The target was a bacterial methylated-DNA--[protein]-cysteine S-methyltransferase, a type of protein known for repairing alkylated DNA. The site was a patch of helices and neighbouring loops, with hydrophobic side chains set among lysines, an arginine and a histidine.

Target sequence: MKTNFKEKIYSLTKLIPRGKVATYGQLAKLAGHPKAARAVGVFMKNNPHAPLVPCHRVVASDGSLTGYSGRGGIDKKRQMLKDEGVSFNKEKVDLSTTSWKV

Starting sequence of the 75-residue helical minibinder: SVEMSEELIEMFEAVNEVVEKGKLNKKEIKELLEEFLDVFDDIMEDLAPEWKNMSREEKIEFLFDLYLEYKRERQ

The predicted pose of the binder on its target:
């Protein structure tokens, strides 16, 4: 059964547990297209189903928050992650402790 | 001619967002299309039987022409 790339990315995003994060590149790789991280970024930015598709749990490879498709922008994304127990090192998510292990 | 499936359109929408935000030139657009080529491979096998016989460069040129057509249709 062939699922289109965008839908596969959203389905994988739904699997990220509360309190964990994934990177755009990690999702691209899991979807079978490891070079397409920038397309994943666009899909997250334009996610019409936030937060049911939890795009706030997707961050850059260095832990930076780059945007949030839901109401409130990056500040809301940061607060949601903190409420979920995600650790930060200054302005960046601490990937060593909160990265989703698939 | 190639009819644009919903998935192809979705991928060109992603390409266009990167292009517009970065103000990418022709060379950079082709590099972006190459970056996404594996995704396009999956899409294009169903849309264009001749796709599998194209070289990598031919595929990129073919996608670039389709992207320009996509843009023209959106203006």
């Amino acid at each position: 059964m062939k699922t289109n790339f965008k839908e596969k990315i959203y389905s994988l995003t739904k699997l990220i547990p509360r309190g964990k994060v994934a990177t755009y590149g990690q999702l691209a790789k899991l979807a079978g297209h490891p070079k397409a991280a920038r397309a994943v970024g666009v899909f997250m930015k334009n996610n019409p189903h936030a937060p049911l598709v939890p795009c706030h749990r997707v961050v850059a490879s260095d832990g930076s928050l780059t945007g949030y498709s839901g109401r409130g922008g990056i500040d809301k994304k940061r607060q949601m992650l903190k409420d979920e127990g995600v650790s930060f090192n200054k302005e960046k998510v601490d990937l060593s402790t909160t990265s989703w292990k698939v | 001619s190639v009819e644009m499936s919903e998935e192809l359109i979705e991928m060109f929408e992603a390409v266009n967002e990167v292009v517009e935000k970065g103000k990418l030139n022709k060379k950079e657009i082709k590099e972006l299309l190459e970056e996404f080529l594996d995704v396009f491979d999956d899409i294009m096998e169903d849309l264009a039987p001749e796709w599998k016989n194209m070289s990598r460069e031919e595929k990129i040129e073919f996608l670039f022409d389709l992207y320009l057509e996509y843009k023209r249709e959106r203006q």

All structures and binding effects were computed rather than measured. Each variant was made from, and compared with, the best design up to that point, called the baseline.

## Variant 1: L32→I

The substitution L32→I, in binder helix 2, left the modelled interaction about the same. Leucine only grazed the target's R38, and its equally hydrophobic isomer did likewise. The starting design remained the baseline.

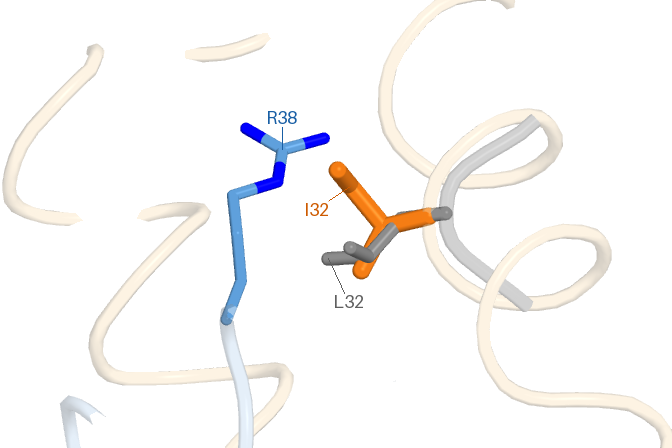
L32→I beside target R38, with the old side chain in gray, the new one in orange and the target residue in blue. In every panel, a dashed line is a polar contact in that particular model; only those that persist from model to model count as bonds in the text.

## Variant 2: E17→D + E35→V + D46→E

With E17→D + E35→V + D46→E, the modelled interaction became far weaker. Binder E17, in helix 1, had rested against target V42 and K45, forming a salt bridge with K45 and a hydrogen bond to N46. In the variant's shifted pose, the shorter D17 paired with target K6 instead.

On helix 2, V35 replaced the salt bridge to target R38 with nonpolar contact against R38 and A39, while E46 lost the salt bridge to target K2. Disrupted charge pairing was a plausible cause, though no single substitution could be blamed. None was kept.

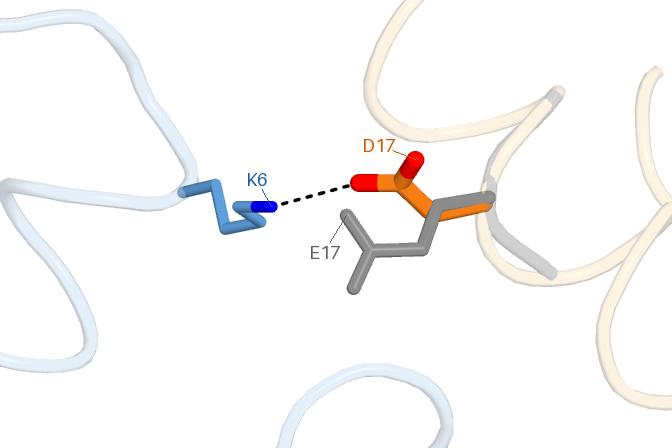
E17→D with target K6, the old binder superimposed on the new pose.

## Variant 3: E7→A + E17→R + L32→I

The combination E7→A + E17→R + L32→I underperformed badly in silico and was dropped. It could not be placed reliably, so only the old contacts offered clues. Binder E7 had touched target N4 and hydrogen-bonded to the backbone of F5, a bond an alanine side chain cannot make. Arginine at binder position 17 would also have faced a like charge in target K45.

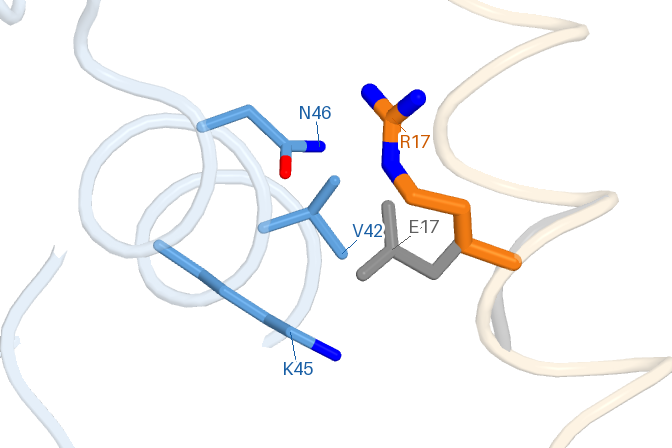
E17→R overlaid on the earlier pose, with target V42, K45 and N46.

## Variant 4: E10→R + E35→M + D42→A

The predicted effect of E10→R + E35→M + D42→A was strongly negative, and the baseline stood. Binder E10 had contacted target N4 and K6, E35 had paired with target R38, and D42 had hydrogen-bonded to target K2 and H33. No dependable pose emerged, but removing acids and adding an arginine probably suited this positively charged site poorly.

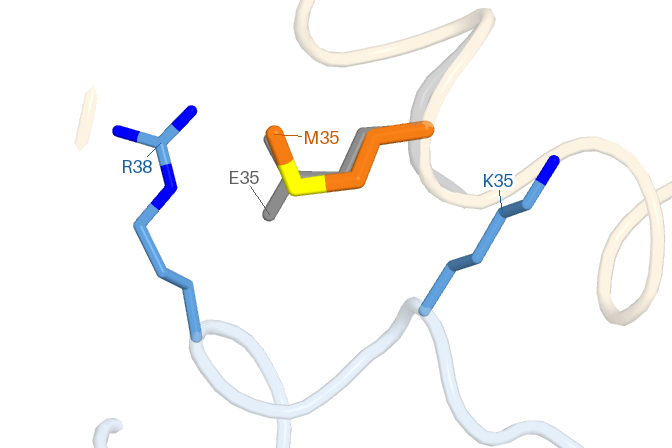
E35→M near target K35 and R38, with the variant placed on the earlier pose.

## Variant 5: A14→L + V15→F + F62→M

Together, A14→L + V15→F + F62→M made the modelled interaction much weaker and were discarded. Binder A14 had sat against target A39 and V42, whereas the binder's V15 and F62 had no lasting contact with the target. Leucine may have crowded that close approach, or the other substitutions may have disturbed the binder's own packing. The pose was too uncertain to tell.

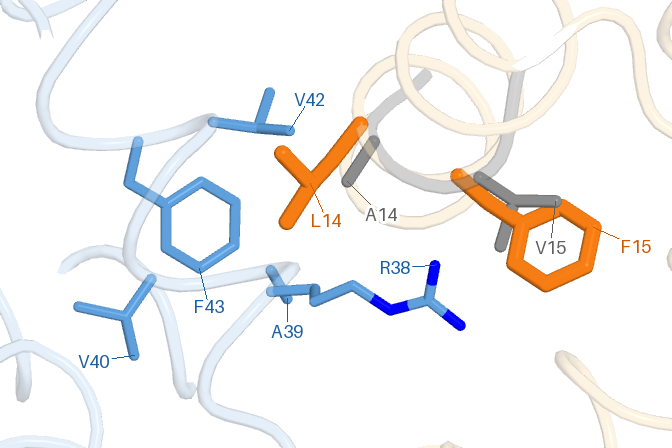
A14→L and V15→F superimposed on the earlier pose, with target R38, A39, V40, V42 and F43.

## Variant 6: E10→D + E35→D

The pair E10→D + E35→D outperformed the starting design in silico and became the baseline. Binder D10 gave up the hydrogen bond to target N4 but stayed against K6, now forming a salt bridge with it. Binder D35 preserved the salt bridge to target R38, which also came into contact with binder V18.

Aspartate carries glutamate's charge on a shorter, less flexible side chain, which may have fitted these basic partners better. The two contributions were not separated.

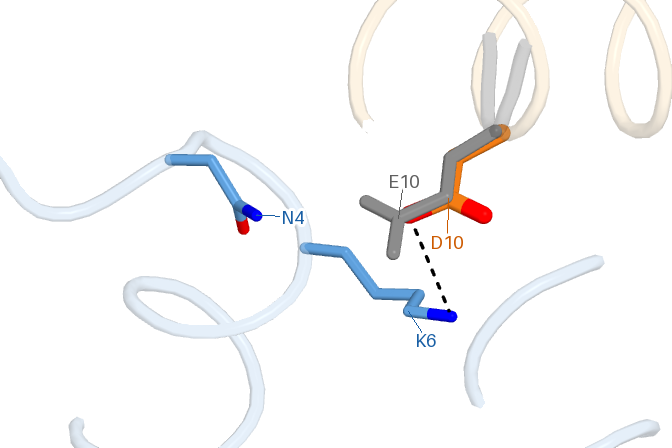
E10→D alongside target N4 and K6.

## Variant 7: E7→F + F36→D + D46→P

Introducing E7→F + F36→D + D46→P had a large negative predicted effect, so the baseline was unchanged. There was no trustworthy pose to inspect. Binder F36 had covered target A36, R38 and A39, a largely nonpolar contact that aspartate would struggle to replace. Phenylalanine could not reproduce E7's side-chain hydrogen bond, and proline removed the acid paired with target K2 while possibly distorting helix 2.

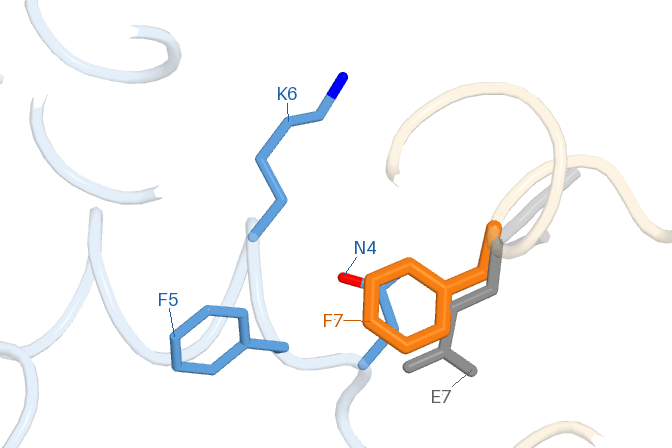
E7→F with target N4, F5 and K6, shown on the earlier pose.

## Variant 8: E7→L + M11→L + V39→Q

The variant carrying E7→L + M11→L + V39→Q fell far below the baseline in silico and was set aside. Binder V39 had nestled against target F5 and H33, and binder M11 had brushed target F5, A39 and F43. A polar glutamine beside those rings, or the loss of E7's hydrogen bond, could have contributed, but the variant's placement was too doubtful to say.

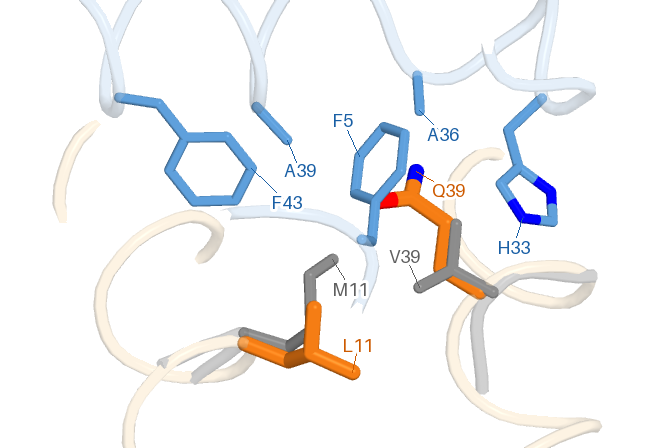
V39→Q and M11→L overlaid on the earlier pose, among target F5, H33, A36, A39 and F43.

## Variant 9: V18→W

The modelled interaction got stronger with V18→W, which was carried forward. Valine at this helix 1 position already touched target R38. Tryptophan kept that contact and added a hydrogen bond to the arginine's backbone, and binder L32 also settled against R38.

As a lone substitution, it could take the credit. The indole ring offers both a broad face and an NH donor, which probably let it engage the arginine more fully than valine could.

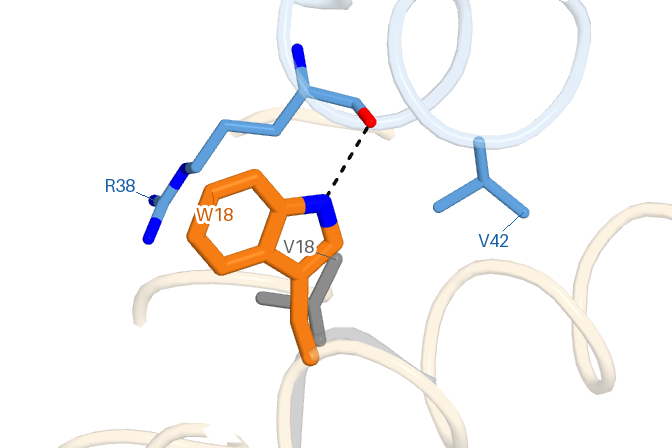
V18→W next to target R38 and V42.

## Variant 10: F36→M + D46→N

A much weaker modelled interaction followed F36→M + D46→N, and neither was retained. Binder M36 still reached target R38 and A39 but no longer A36, suggesting that a flexible chain covered this surface less well than a ring. Neutral N46 lost the salt bridge to target K2 and found no stable replacement. Either loss, or both, could have mattered.

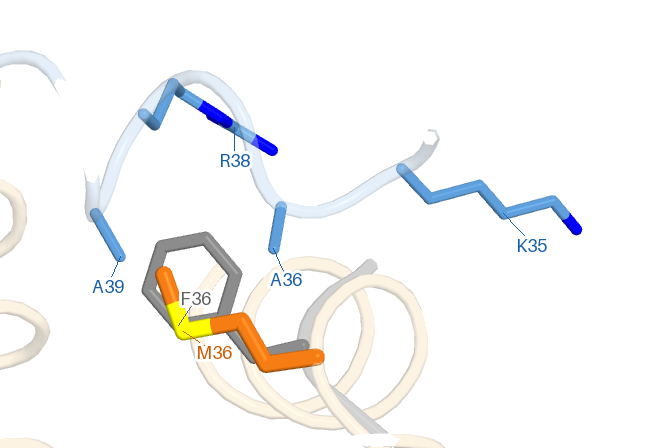
F36→M with target K35, A36, R38 and A39.

## Variant 11: D42→E

On its own, D42→E had an essentially neutral predicted effect. The longer acid on helix 2 kept the backbone hydrogen bond with target K2 and the hydrogen bond to H33, and it also leaned against that histidine. The added contact was not enough to displace the baseline.

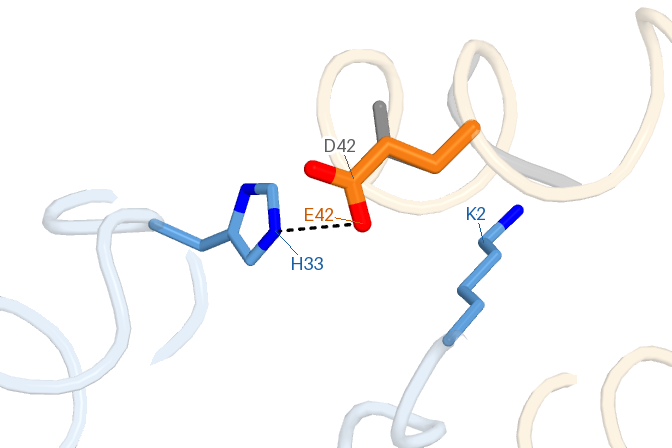
D42→E beside target K2 and H33.

## Variant 12: E17→T

The single substitution E17→T performed about level with the baseline in silico and was not adopted. Threonine stayed against target V42 but gave up the salt bridge to K45 and the hydrogen bond to N46. Those polar links apparently added little net benefit here, perhaps because exposed polar groups are already well satisfied by water.

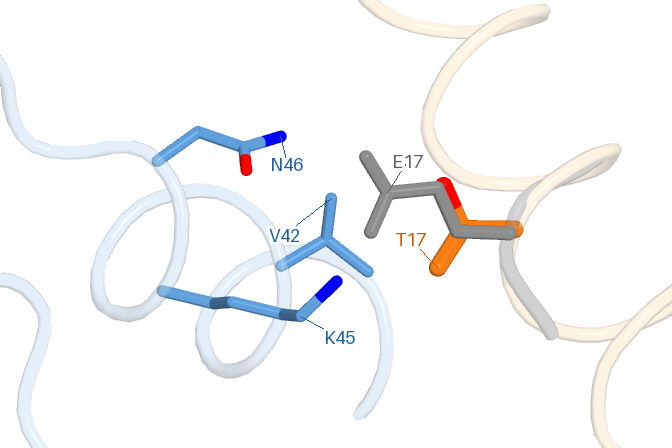
E17→T with target V42, K45 and N46.

## Variant 13: E17→T + D38→S + D42→E

For E17→T + D38→S + D42→E, the predicted effect was positive, and all three entered the baseline. Binder D38 had only skimmed target H33, whereas S38 hydrogen-bonded to it. Binder T17 and E42 made the same contacts as when tried singly, so helix 2 now held the histidine through both S38 and E42.

Since the other two substitutions had been neutral individually, serine was the likeliest contributor. It was never tried alone, however, and the gain may have needed the combination.

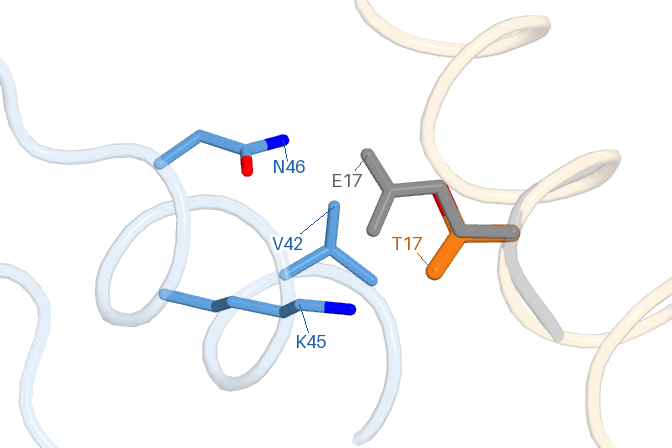
E17→T in the combined variant, near target V42, K45 and N46.

## Variant 14: M11→E

M11→E sharply weakened the modelled interaction, so methionine stayed. This helix 1 residue had made only glancing contact with target F5, A39 and F43, and glutamate made similarly faint contact with F5, K6 and F43. The contacts alone did not explain so large a drop. One possibility was the cost of putting a charge beside aromatic rings, partly shielded from water.

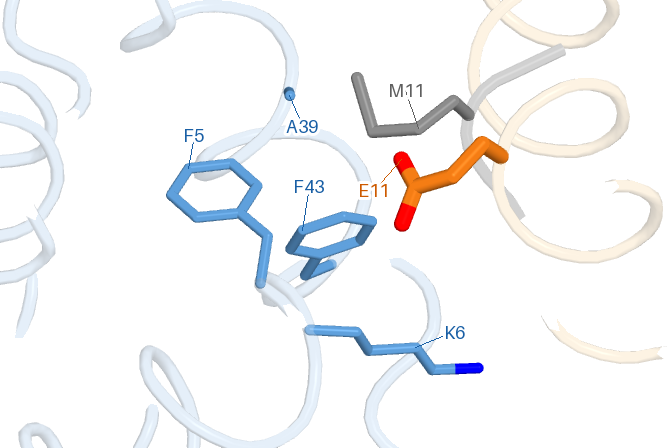
M11→E among target F5, K6, A39 and F43.

## Variant 15: E7→A + V39→I

Little changed in the prediction with E7→A + V39→I, and the baseline was kept. Binder A7 still touched target N4, and I39 met target F5 and H33 as valine had. Binder M11 and A14 gained contact with target F43, to no evident advantage. E7 had already lost its hydrogen bond to target F5 in this baseline, which may explain why alanine was tolerated.

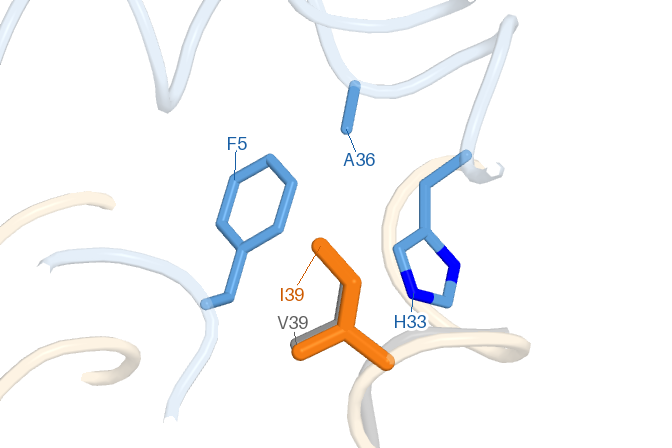
V39→I beside target F5, H33 and A36.

## Variant 16: F36→V

With F36→V, the design underperformed in silico, and phenylalanine was retained. The ring had spanned target A36, R38 and A39, while valine reached only A36. This isolated substitution suggested that hydrophobicity alone was insufficient and that the position needed size and reach, consistent with the declines in the variants containing aspartate or methionine there.

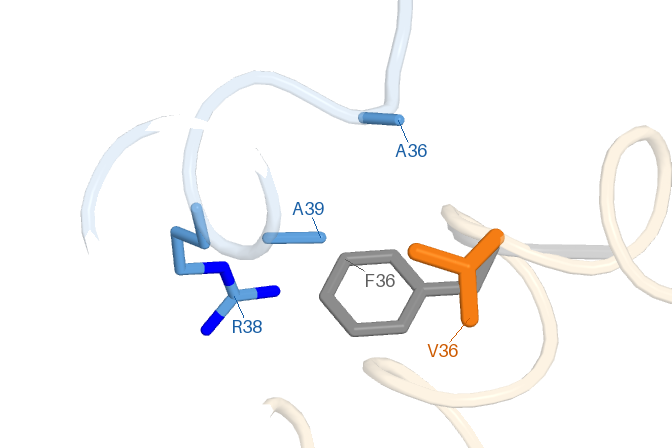
F36→V with target A36, R38 and A39.

## Variant 17: D10→W + T17→L + V39→H

The predicted effect of D10→W + T17→L + V39→H was heavily negative, and none was carried forward. No reliable bound arrangement was found. Tryptophan removed the charge that had paired with target K6, leucine added bulk near target V42, and histidine brought a larger, more polar group toward target F5 and H33. Any of these could have upset the fit.

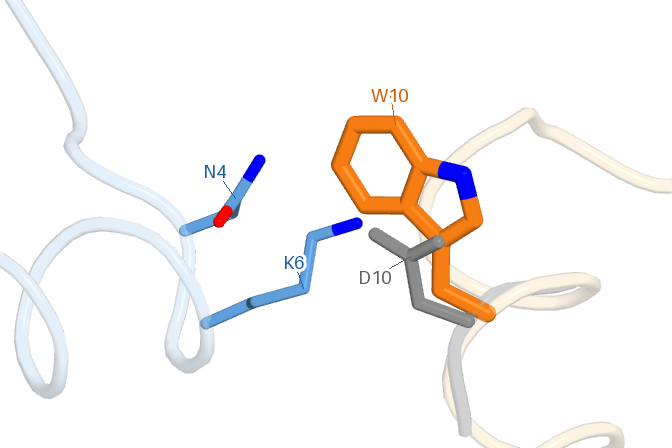
D10→W placed on the earlier pose, with target N4 and K6.

## The resulting design and its lessons

The best design was variant 13, which far outperformed the start in silico and carried E10→D + E17→T + V18→W + E35→D + D38→S + D42→E.

Final sequence: SVEMSEELIDMFEAVNTWVEKGKLNKKEIKELLEDFLSVFDEIMEDLAPEWKNMSREEKIEFLFDLYLEYKRERQ

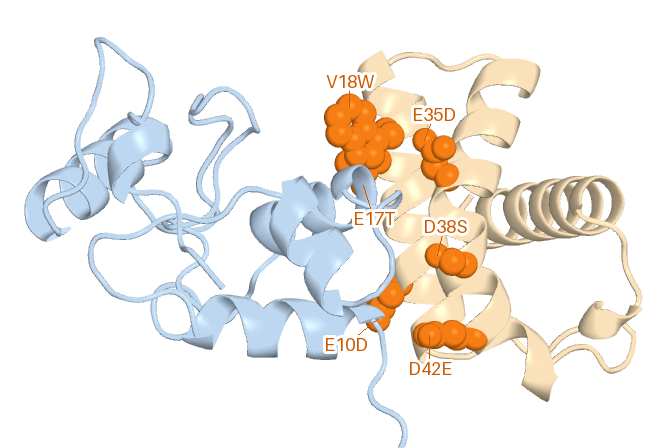
The whole final complex, with the target in pale blue, the binder in pale orange and side chains that differ from the start as orange spheres.

The predictions favored a closely fitted nonpolar centre: an aromatic ring at binder position 36 across target A36, R38 and A39, a small residue at binder position 14 against target A39 and V42, and valine or isoleucine at binder position 39 beside target F5 and H33. Tryptophan at binder position 18, engaging target R38 and its backbone, gave the only gain traced to one substitution.

Around that centre, they favored short acids at binder positions 10 and 35, facing target K6 and R38, and hydrogen-bonding partners for target H33 in binder S38 and E42. Binder position 17 accepted glutamate or threonine. The case for binder D46 was less clear, since it was only replaced alongside other residues and its salt bridge was absent from the final model.

The clearest things to avoid were a negative charge at binder position 11 and a small side chain at position 36. With less certainty, because the substitutions came in groups, the predictions also argued against placing arginines opposite the target's lysines, stripping several acids at once, enlarging binder A14 or making binder V39 polar.